Side-chain requirements of a minibinder for a DUF2750 domain-containing protein

The target is a DUF2750 domain-containing protein from Enterobacteriaceae, with the sequence: MDMNQIKSLLRAHAFHISRVKGWCTEGEGQPFYKAWLHAEQLLRLDMLIIEHRKAFATNWQPLLGKDALNHLLFARTGWMPTQIEQLSFADILLVLHEDLIGVQIPPEALELPDSVTSGMAYEIHSQEPYRTELPPCSEDEWDPTRSEIAQGLRKHP

The starting design is a 65-residue minibinder: SEEVKFKLEQRLFQLFDELEAAAKEAGFSLEQRFKLYVAEFKAYDIFEAVMNRKLEEEEEEEEEQ

Modelled complex:
């Protein structure tokens, strides 16, 4: 993916996460930055899956959505699909954590909007340590079809 | 078409980047920056609704032909 595609995918994830979690409403106290931190993790997951498809996808098994994630986990762990299906999404991301760190992304693509970085700074200076905790990602935050449409693998839902 | 939606989405996000940069240069307060972000989020919701309606109309036209 080029720089503009990466930046667009990051923002699309952030807005989707904000919608499903209610982290961007006309109220006070909604930390916008949490959605963007989750969005980076999910962007890295998408990019990891894209590279995995280059090695393993075929016309008869394109490794879409959960198939890609399940096969990636099988390739990394040797765990059977039935075991993988019992993992929470947060545990899946934890299992993949080192791989996610290893995804190379131009730093410019990860720059946060000024409105978001201002919210991070405000939260850090004004809150107790326990109030700044970032919850784990949940499965409803991840829309795998966005990157698949960008790759020409799916039509827009 | 999905190609049109993709191009328009990238353009919309570029406009959001320009607004963020302009607001920073203008010295927006913290409250003004939060309101700007909420406005961007709402604009994206409207954009998605418009584009989804357009795609639905294109599908209906194809079925009638």
């Amino acid at each position: 993916m080029d720089m503009n595609q990466i930046k667009s995918l990051l923002r699309a994830h952030a807005f989707h996460i904000s919608r499903v979690k209610g982290w961007c409403t006309e109220g006070e106290g909604q930390p916008f930055y949490k959605a963007w931190l989750h969005a980076e993790q999910l962007l890295r997951l998408d990019m990891l899956i894209i590279e995995h498809r280059k090695a393993f996808a075929t016309n008869w098994q394109p490794l879409l959505g959960k198939d890609a994630l399940n096969h990636l986990l099988f390739a990394r762990t040797g765990w059977m699909p039935t075991q993988i299906e019992q993992l929470s999404f947060a545990d899946i991301l934890l299992v993949l954590h080192e791989d996610l760190i290893g995804v190379q992304i131009p730093p410019e693509a990860l720059e946060l909007p000024d409105s978001v970085t201002s919210g991070m700074a405000y939260e850090i200076h004004s809150q107790e340590p326990y109030r700044t905790e970032l919850p784990p990602c949940s499965e409803d935050e991840w829309d795998p079809t966005r990157s698949e449409i960008a790759q020409g693998l799916r039509k827009h839902p | 078409s999905e190609e049109v939606k993709f191009k328009l989405e990238q353009r919309l996000f570029q406009l959001f980047d320009e607004l963020e940069a302009a607001a920073k240069e203008a010295g927006f307060s913290l409250e003004q920056r939060f309101k700007l972000y909420v406005a961007e989020f709402k604009a994206y919701d409207i954009f998605e609704a418009v584009m989804n309606r357009k795609l639905e109309e294109e599908e209906e036209e194809e079925e009638e032909q």

The site is mainly helical. It combines the target's aromatic residues F15, F32 and W36 with basic groups (K7, R11, R19 and R146), the stretch from P113 to S118, and loops bearing C24, T25 and H156. The binder lays two helices against this surface. All structures and outcomes here are computed, with effects on binding inferred from modelled complexes and not from experiment. Each variant is made from, and compared with, the best design so far.

1. F13→Y underperforms the starting design in silico. On the binder's first helix, F13 rests against target S8, R11, A12 and F15. Tyrosine keeps these contacts except for A12, which suggests that its hydroxyl fits poorly and displaces the ring without finding a polar partner.

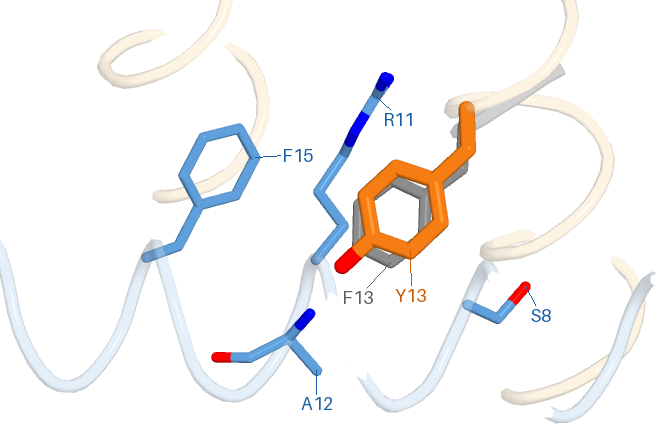
F13→Y beside target S8, R11, A12 and F15, with the old side chain in gray, the new in orange and target residues in blue. In every panel, a dashed line is a polar contact in that particular model; some don't hold up in repeat predictions, and the text doesn't count them.

2. Y37→I is expected to give a weaker binder. From the second helix, Y37 reaches target F15, C24, F32, W36 and V116, and hydrogen-bonds to W36. Isoleucine retains F32 and V116 and picks up P113, but the short, branched side chain apparently cannot span the aromatic cluster to F15 and W36.

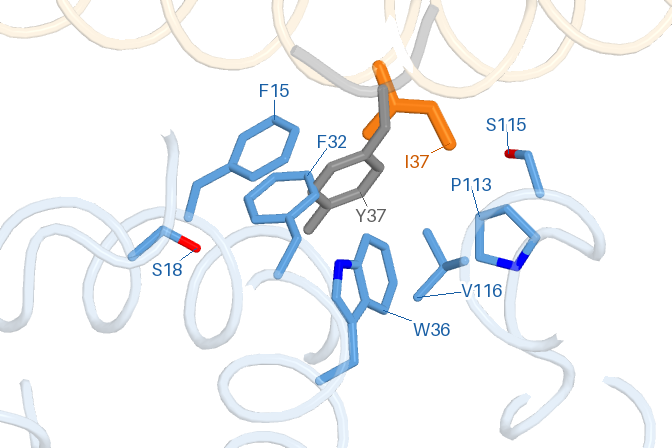
Y37→I with target F15, F32, W36, P113 and V116.

3. K5→E/Y37→R is less likely to bind, by the model. The first edit removes a positive charge near target R146, though the glutamate finds no lasting partner. Binder R37 meets target F32 and P113 and hydrogen-bonds to S115, but abandons F15 and W36. Placing a charge beside these rings is a plausible cost, although the two edits cannot be separated.

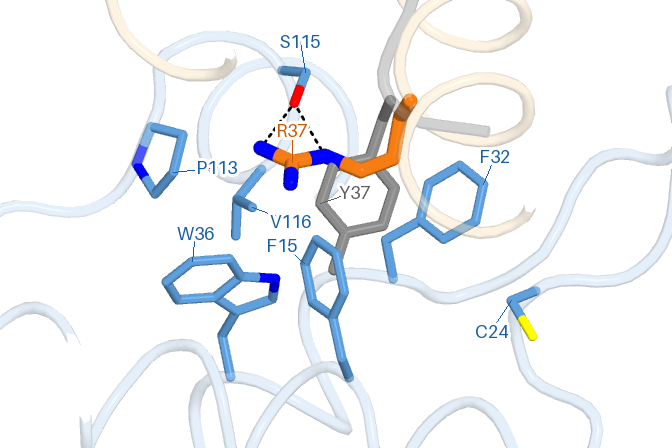
Y37→R with target F15, F32, W36, P113 and S115.

4. F16→D underperforms by a wide margin in silico. The binder's F16 lies against target R11 and F15, and with aspartate the model cannot place the binder reliably. A carboxylate might seem to suit the arginine, but the result suggests that this position needs a broad nonpolar surface.

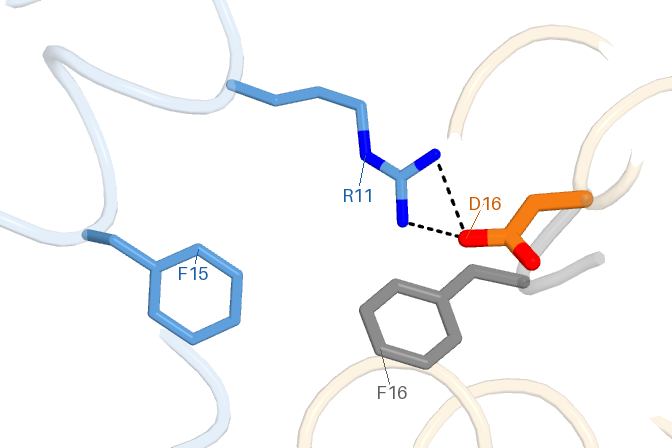
F16→D with target R11 and F15.

5. K5→L/Y37→M performs about as well as the starting design in silico and is not adopted. Leucine removes the like charge near target R146 and makes no persistent contact itself. Methionine loses the hydrogen bond to W36 but, unlike isoleucine or arginine, still reaches target F15 alongside F32 and P113. That packing may be enough, or the edit at position 5 may offset a loss.

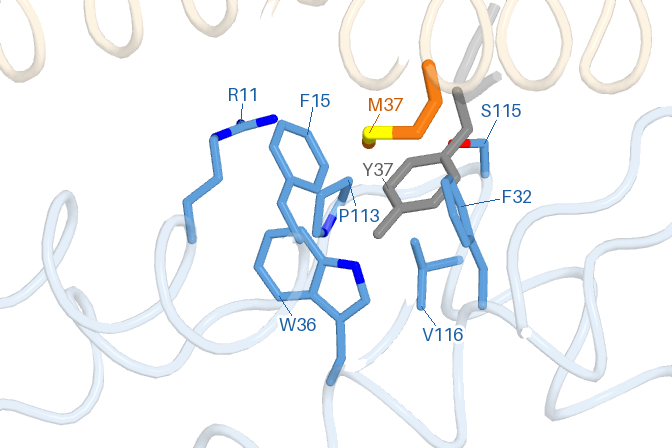
Y37→M with target F15, F32, W36 and P113.

6. F6→A/E48→P is much less likely to bind, by the model, and yields no dependable complex. Alanine removes a ring that touched target Q5. Proline removes salt bridges to target R19 and R146 and, lacking a backbone amide hydrogen, may distort the second helix. Either edit could be responsible.

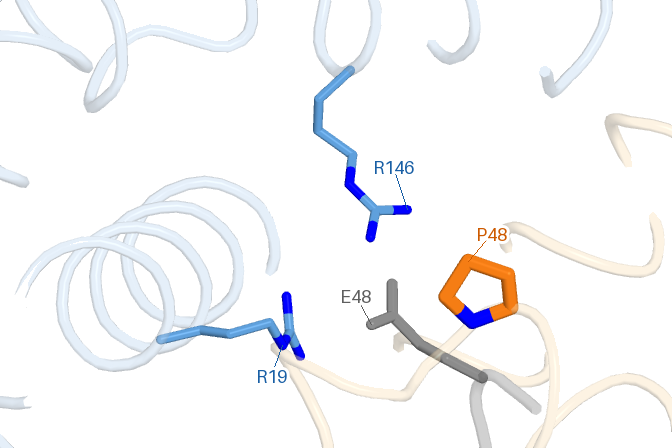
E48→P, overlaid on the earlier design's pose, with target R19 and R146.

7. With F41→T, the design is expected to bind more weakly. The phenylalanine on the second helix covers target F15, S18, R19 and C24, whereas threonine touches only F15. The smaller, more polar side chain probably leaves this patch underfilled.

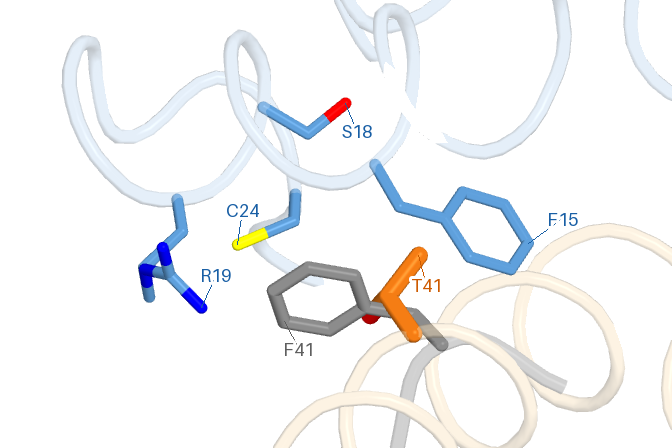
F41→T with target F15, S18, R19 and C24.

8. V38→D outperforms the starting design in silico and becomes the best design so far. The valine, on the second helix, only grazes the target loop of C24, T25 and E26. Aspartate settles against T25 and hydrogen-bonds to it, while binder F34 gains contact with target S118 and Y122. A polar group seems better suited to this edge of the site, even though binder Y37 loses target C24 and binder K42 no longer rests on E26.

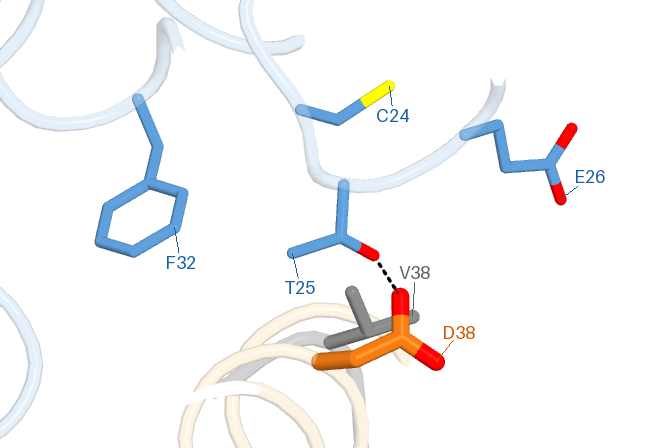
V38→D with target C24, T25, E26 and F32.

9. D17→N, made with D38 in place, underperforms in silico. The aspartate on the first helix forms salt bridges with target K7 and R11, and asparagine keeps only a hydrogen bond to R11. Because the two side chains are nearly the same size, the lost negative charge is the likely cause.

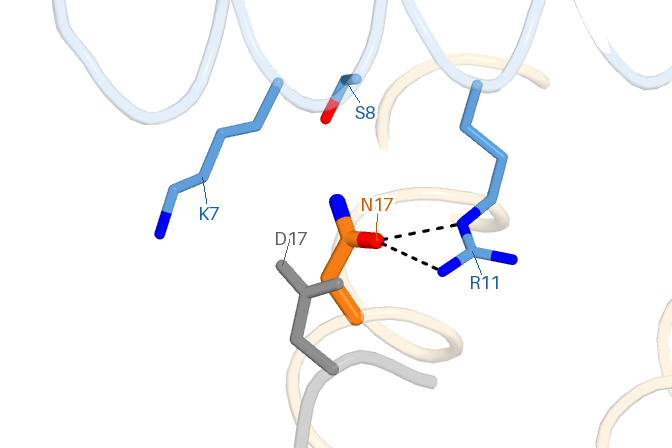
D17→N with target K7, S8 and R11.

10. K24→F/D38→P is expected to be a far weaker binder, and no trustworthy binding mode emerges. Phenylalanine replaces a lysine lying against the target's acidic D114. Proline gives up the hydrogen bond to T25 and sits in the middle of the second helix, next to binder Y37. Both changes could do harm, and their effects are not resolved.

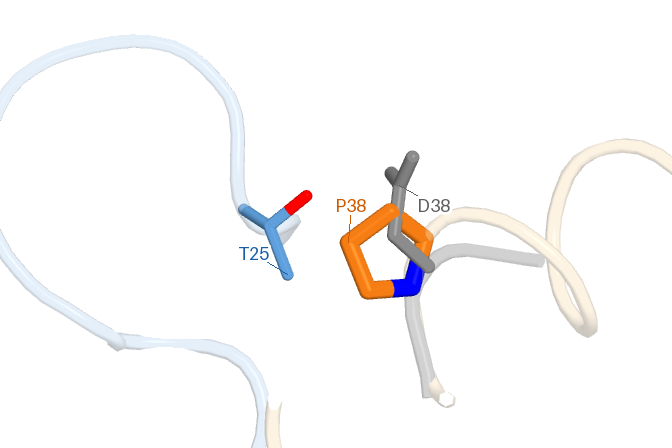
D38→P, overlaid on the earlier design's pose, with target T25.

11. F13→M/D45→E is more likely to bind, by the model, and both edits join D38 in the best design so far. Methionine preserves the phenylalanine's contacts with target S8, R11, A12 and F15, while glutamate lies against target R19 without the aspartate's salt bridge. The binder also shifts, bringing its E3 against target I149 and K155 and parting its D17 from K7. A flexible methionine may permit this reseating, but neither edit can be credited alone.

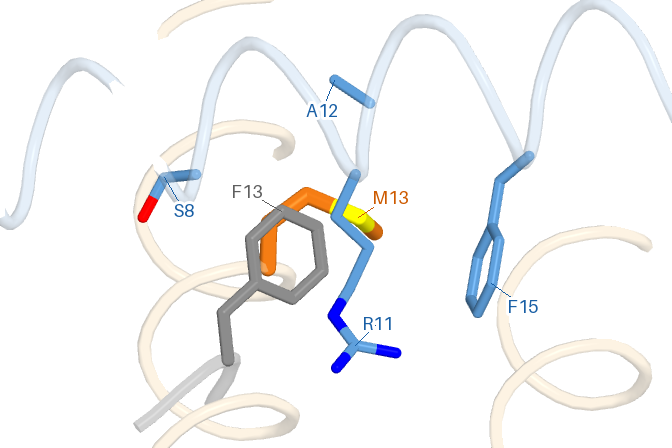
F13→M with target S8, R11, A12 and F15.

12. M13→T underperforms severely in silico. The methionine's packing against target S8, R11, A12 and F15 gives way to a complex too uncertain to interpret. Threonine is probably too short and polar for the space. Together with the tyrosine result, this points to a sizeable side chain without a hydroxyl.

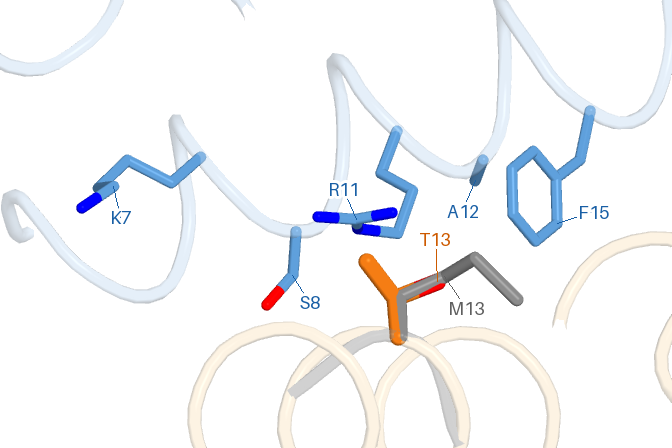
M13→T, overlaid on the earlier design's pose, with target S8, R11, A12 and F15.

13. V4→Y leaves predicted binding essentially unchanged, and valine stays. Near the start of the first helix, V4 scarcely brushes target H156, and tyrosine establishes no stable contact. The position appears too peripheral for extra bulk to help.

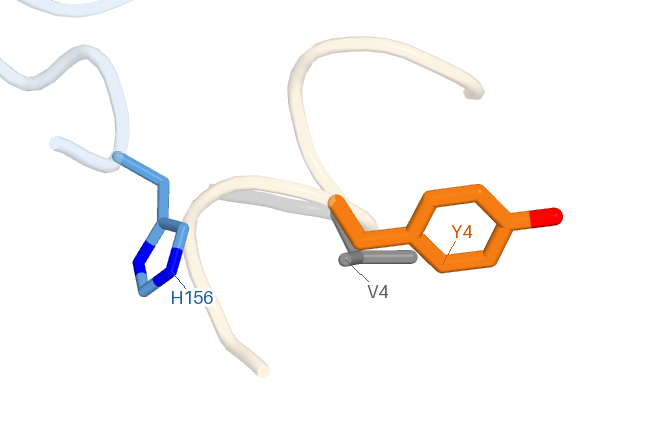
V4→Y with target H156.

14. E45→Q is about as likely to bind as the best design so far, by the model, and is not carried forward. Glutamine lies against target R19 just as glutamate does. In this pose the contact seems to need little from the charge, unlike the one made by binder D17.

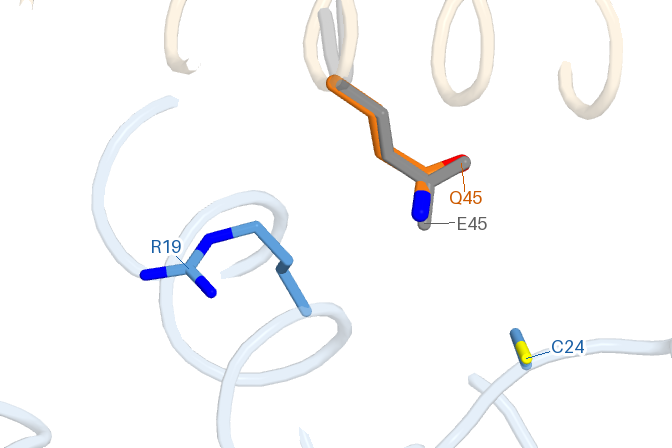
E45→Q with target R19 and C24.

15. Y37→W is expected to make a much weaker binder. Tryptophan still touches target F15, F32 and W36, but loses V116 and the hydrogen bond to W36. Elsewhere, binder E20 and K24 lose their salt bridges to target R11 and D114. Since methionine was tolerated without that hydrogen bond, albeit alongside another edit, the likelier explanation is that the large, rigid indole disturbs the surrounding fit.

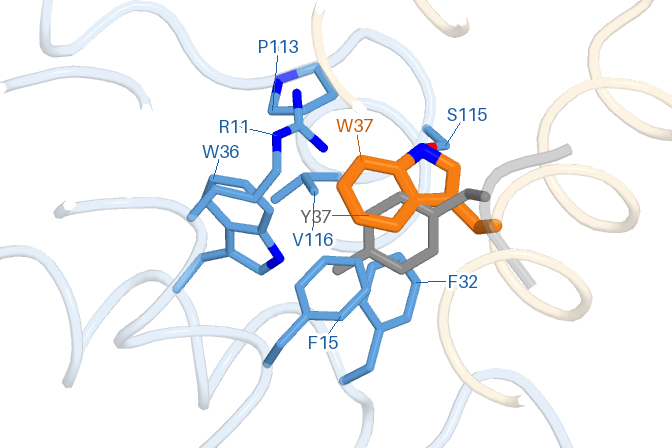
Y37→W with target F15, F32, W36 and V116.

16. E9→D makes binding far less likely, by the model. From the first helix, the glutamate lies against target A12 and R146 and forms a salt bridge with the arginine. With aspartate, the binder has no well-defined placement. The charge is the same, so lost reach or aspartate's poorer helix propensity may be responsible, although the contacts alone do not explain so large an effect.

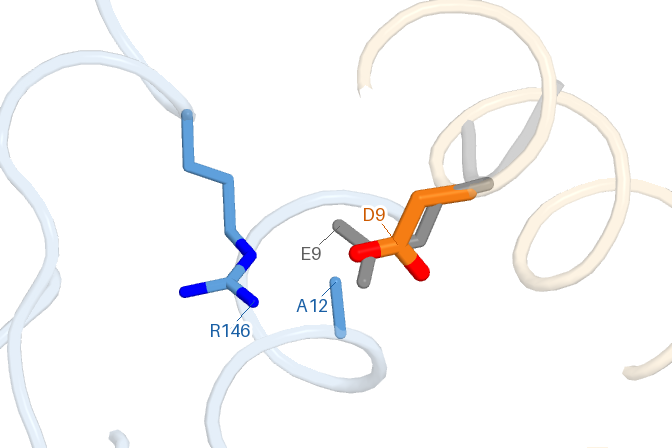
E9→D, overlaid on the earlier design's pose, with target A12 and R146.

The best design overall is variant 11, which carries F13→M/V38→D/D45→E. It far outperforms the starting design in silico, and its interface is modelled with confidence. Its sequence is: SEEVKFKLEQRLMQLFDELEAAAKEAGFSLEQRFKLYDAEFKAYEIFEAVMNRKLEEEEEEEEEQ

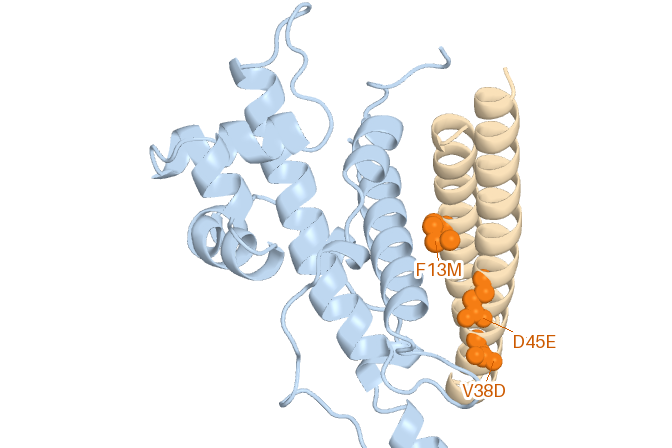
The final complex, with the target in pale blue, the binder in pale orange and the side chains that differ from the start as orange spheres.

For this target, the predictions favor a well-fitted nonpolar core around its F15, supplied by binder positions 13, 16, 37 and 41. Position 13 suits methionine or phenylalanine, and positions 16 and 41 favor phenylalanine over the small polar residues tried. Position 37 favors tyrosine, which reaches target F15, F32 and W36 and hydrogen-bonds to the last, with methionine a possible substitute.

Around this core, the predictions favor acids facing the target's arginines, specifically glutamate at binder position 9 for R146 and aspartate at 17 for R11. In the final model, binder E20 and E40 also pair with target R11 and E48 with R19, while binder K24 and R33 pair with target D114. Aspartate is preferred to valine at 38, although its hydrogen bond to T25 is not evident in the final pose. Position 45 accepts glutamate or glutamine, and position 4 appears to matter little. The changes to avoid are small or charged residues in the core, tyrosine at 13, tryptophan at 37, shortening E9 and neutralizing D17. Proline in the second helix is also suspect, though it was tried only alongside other edits.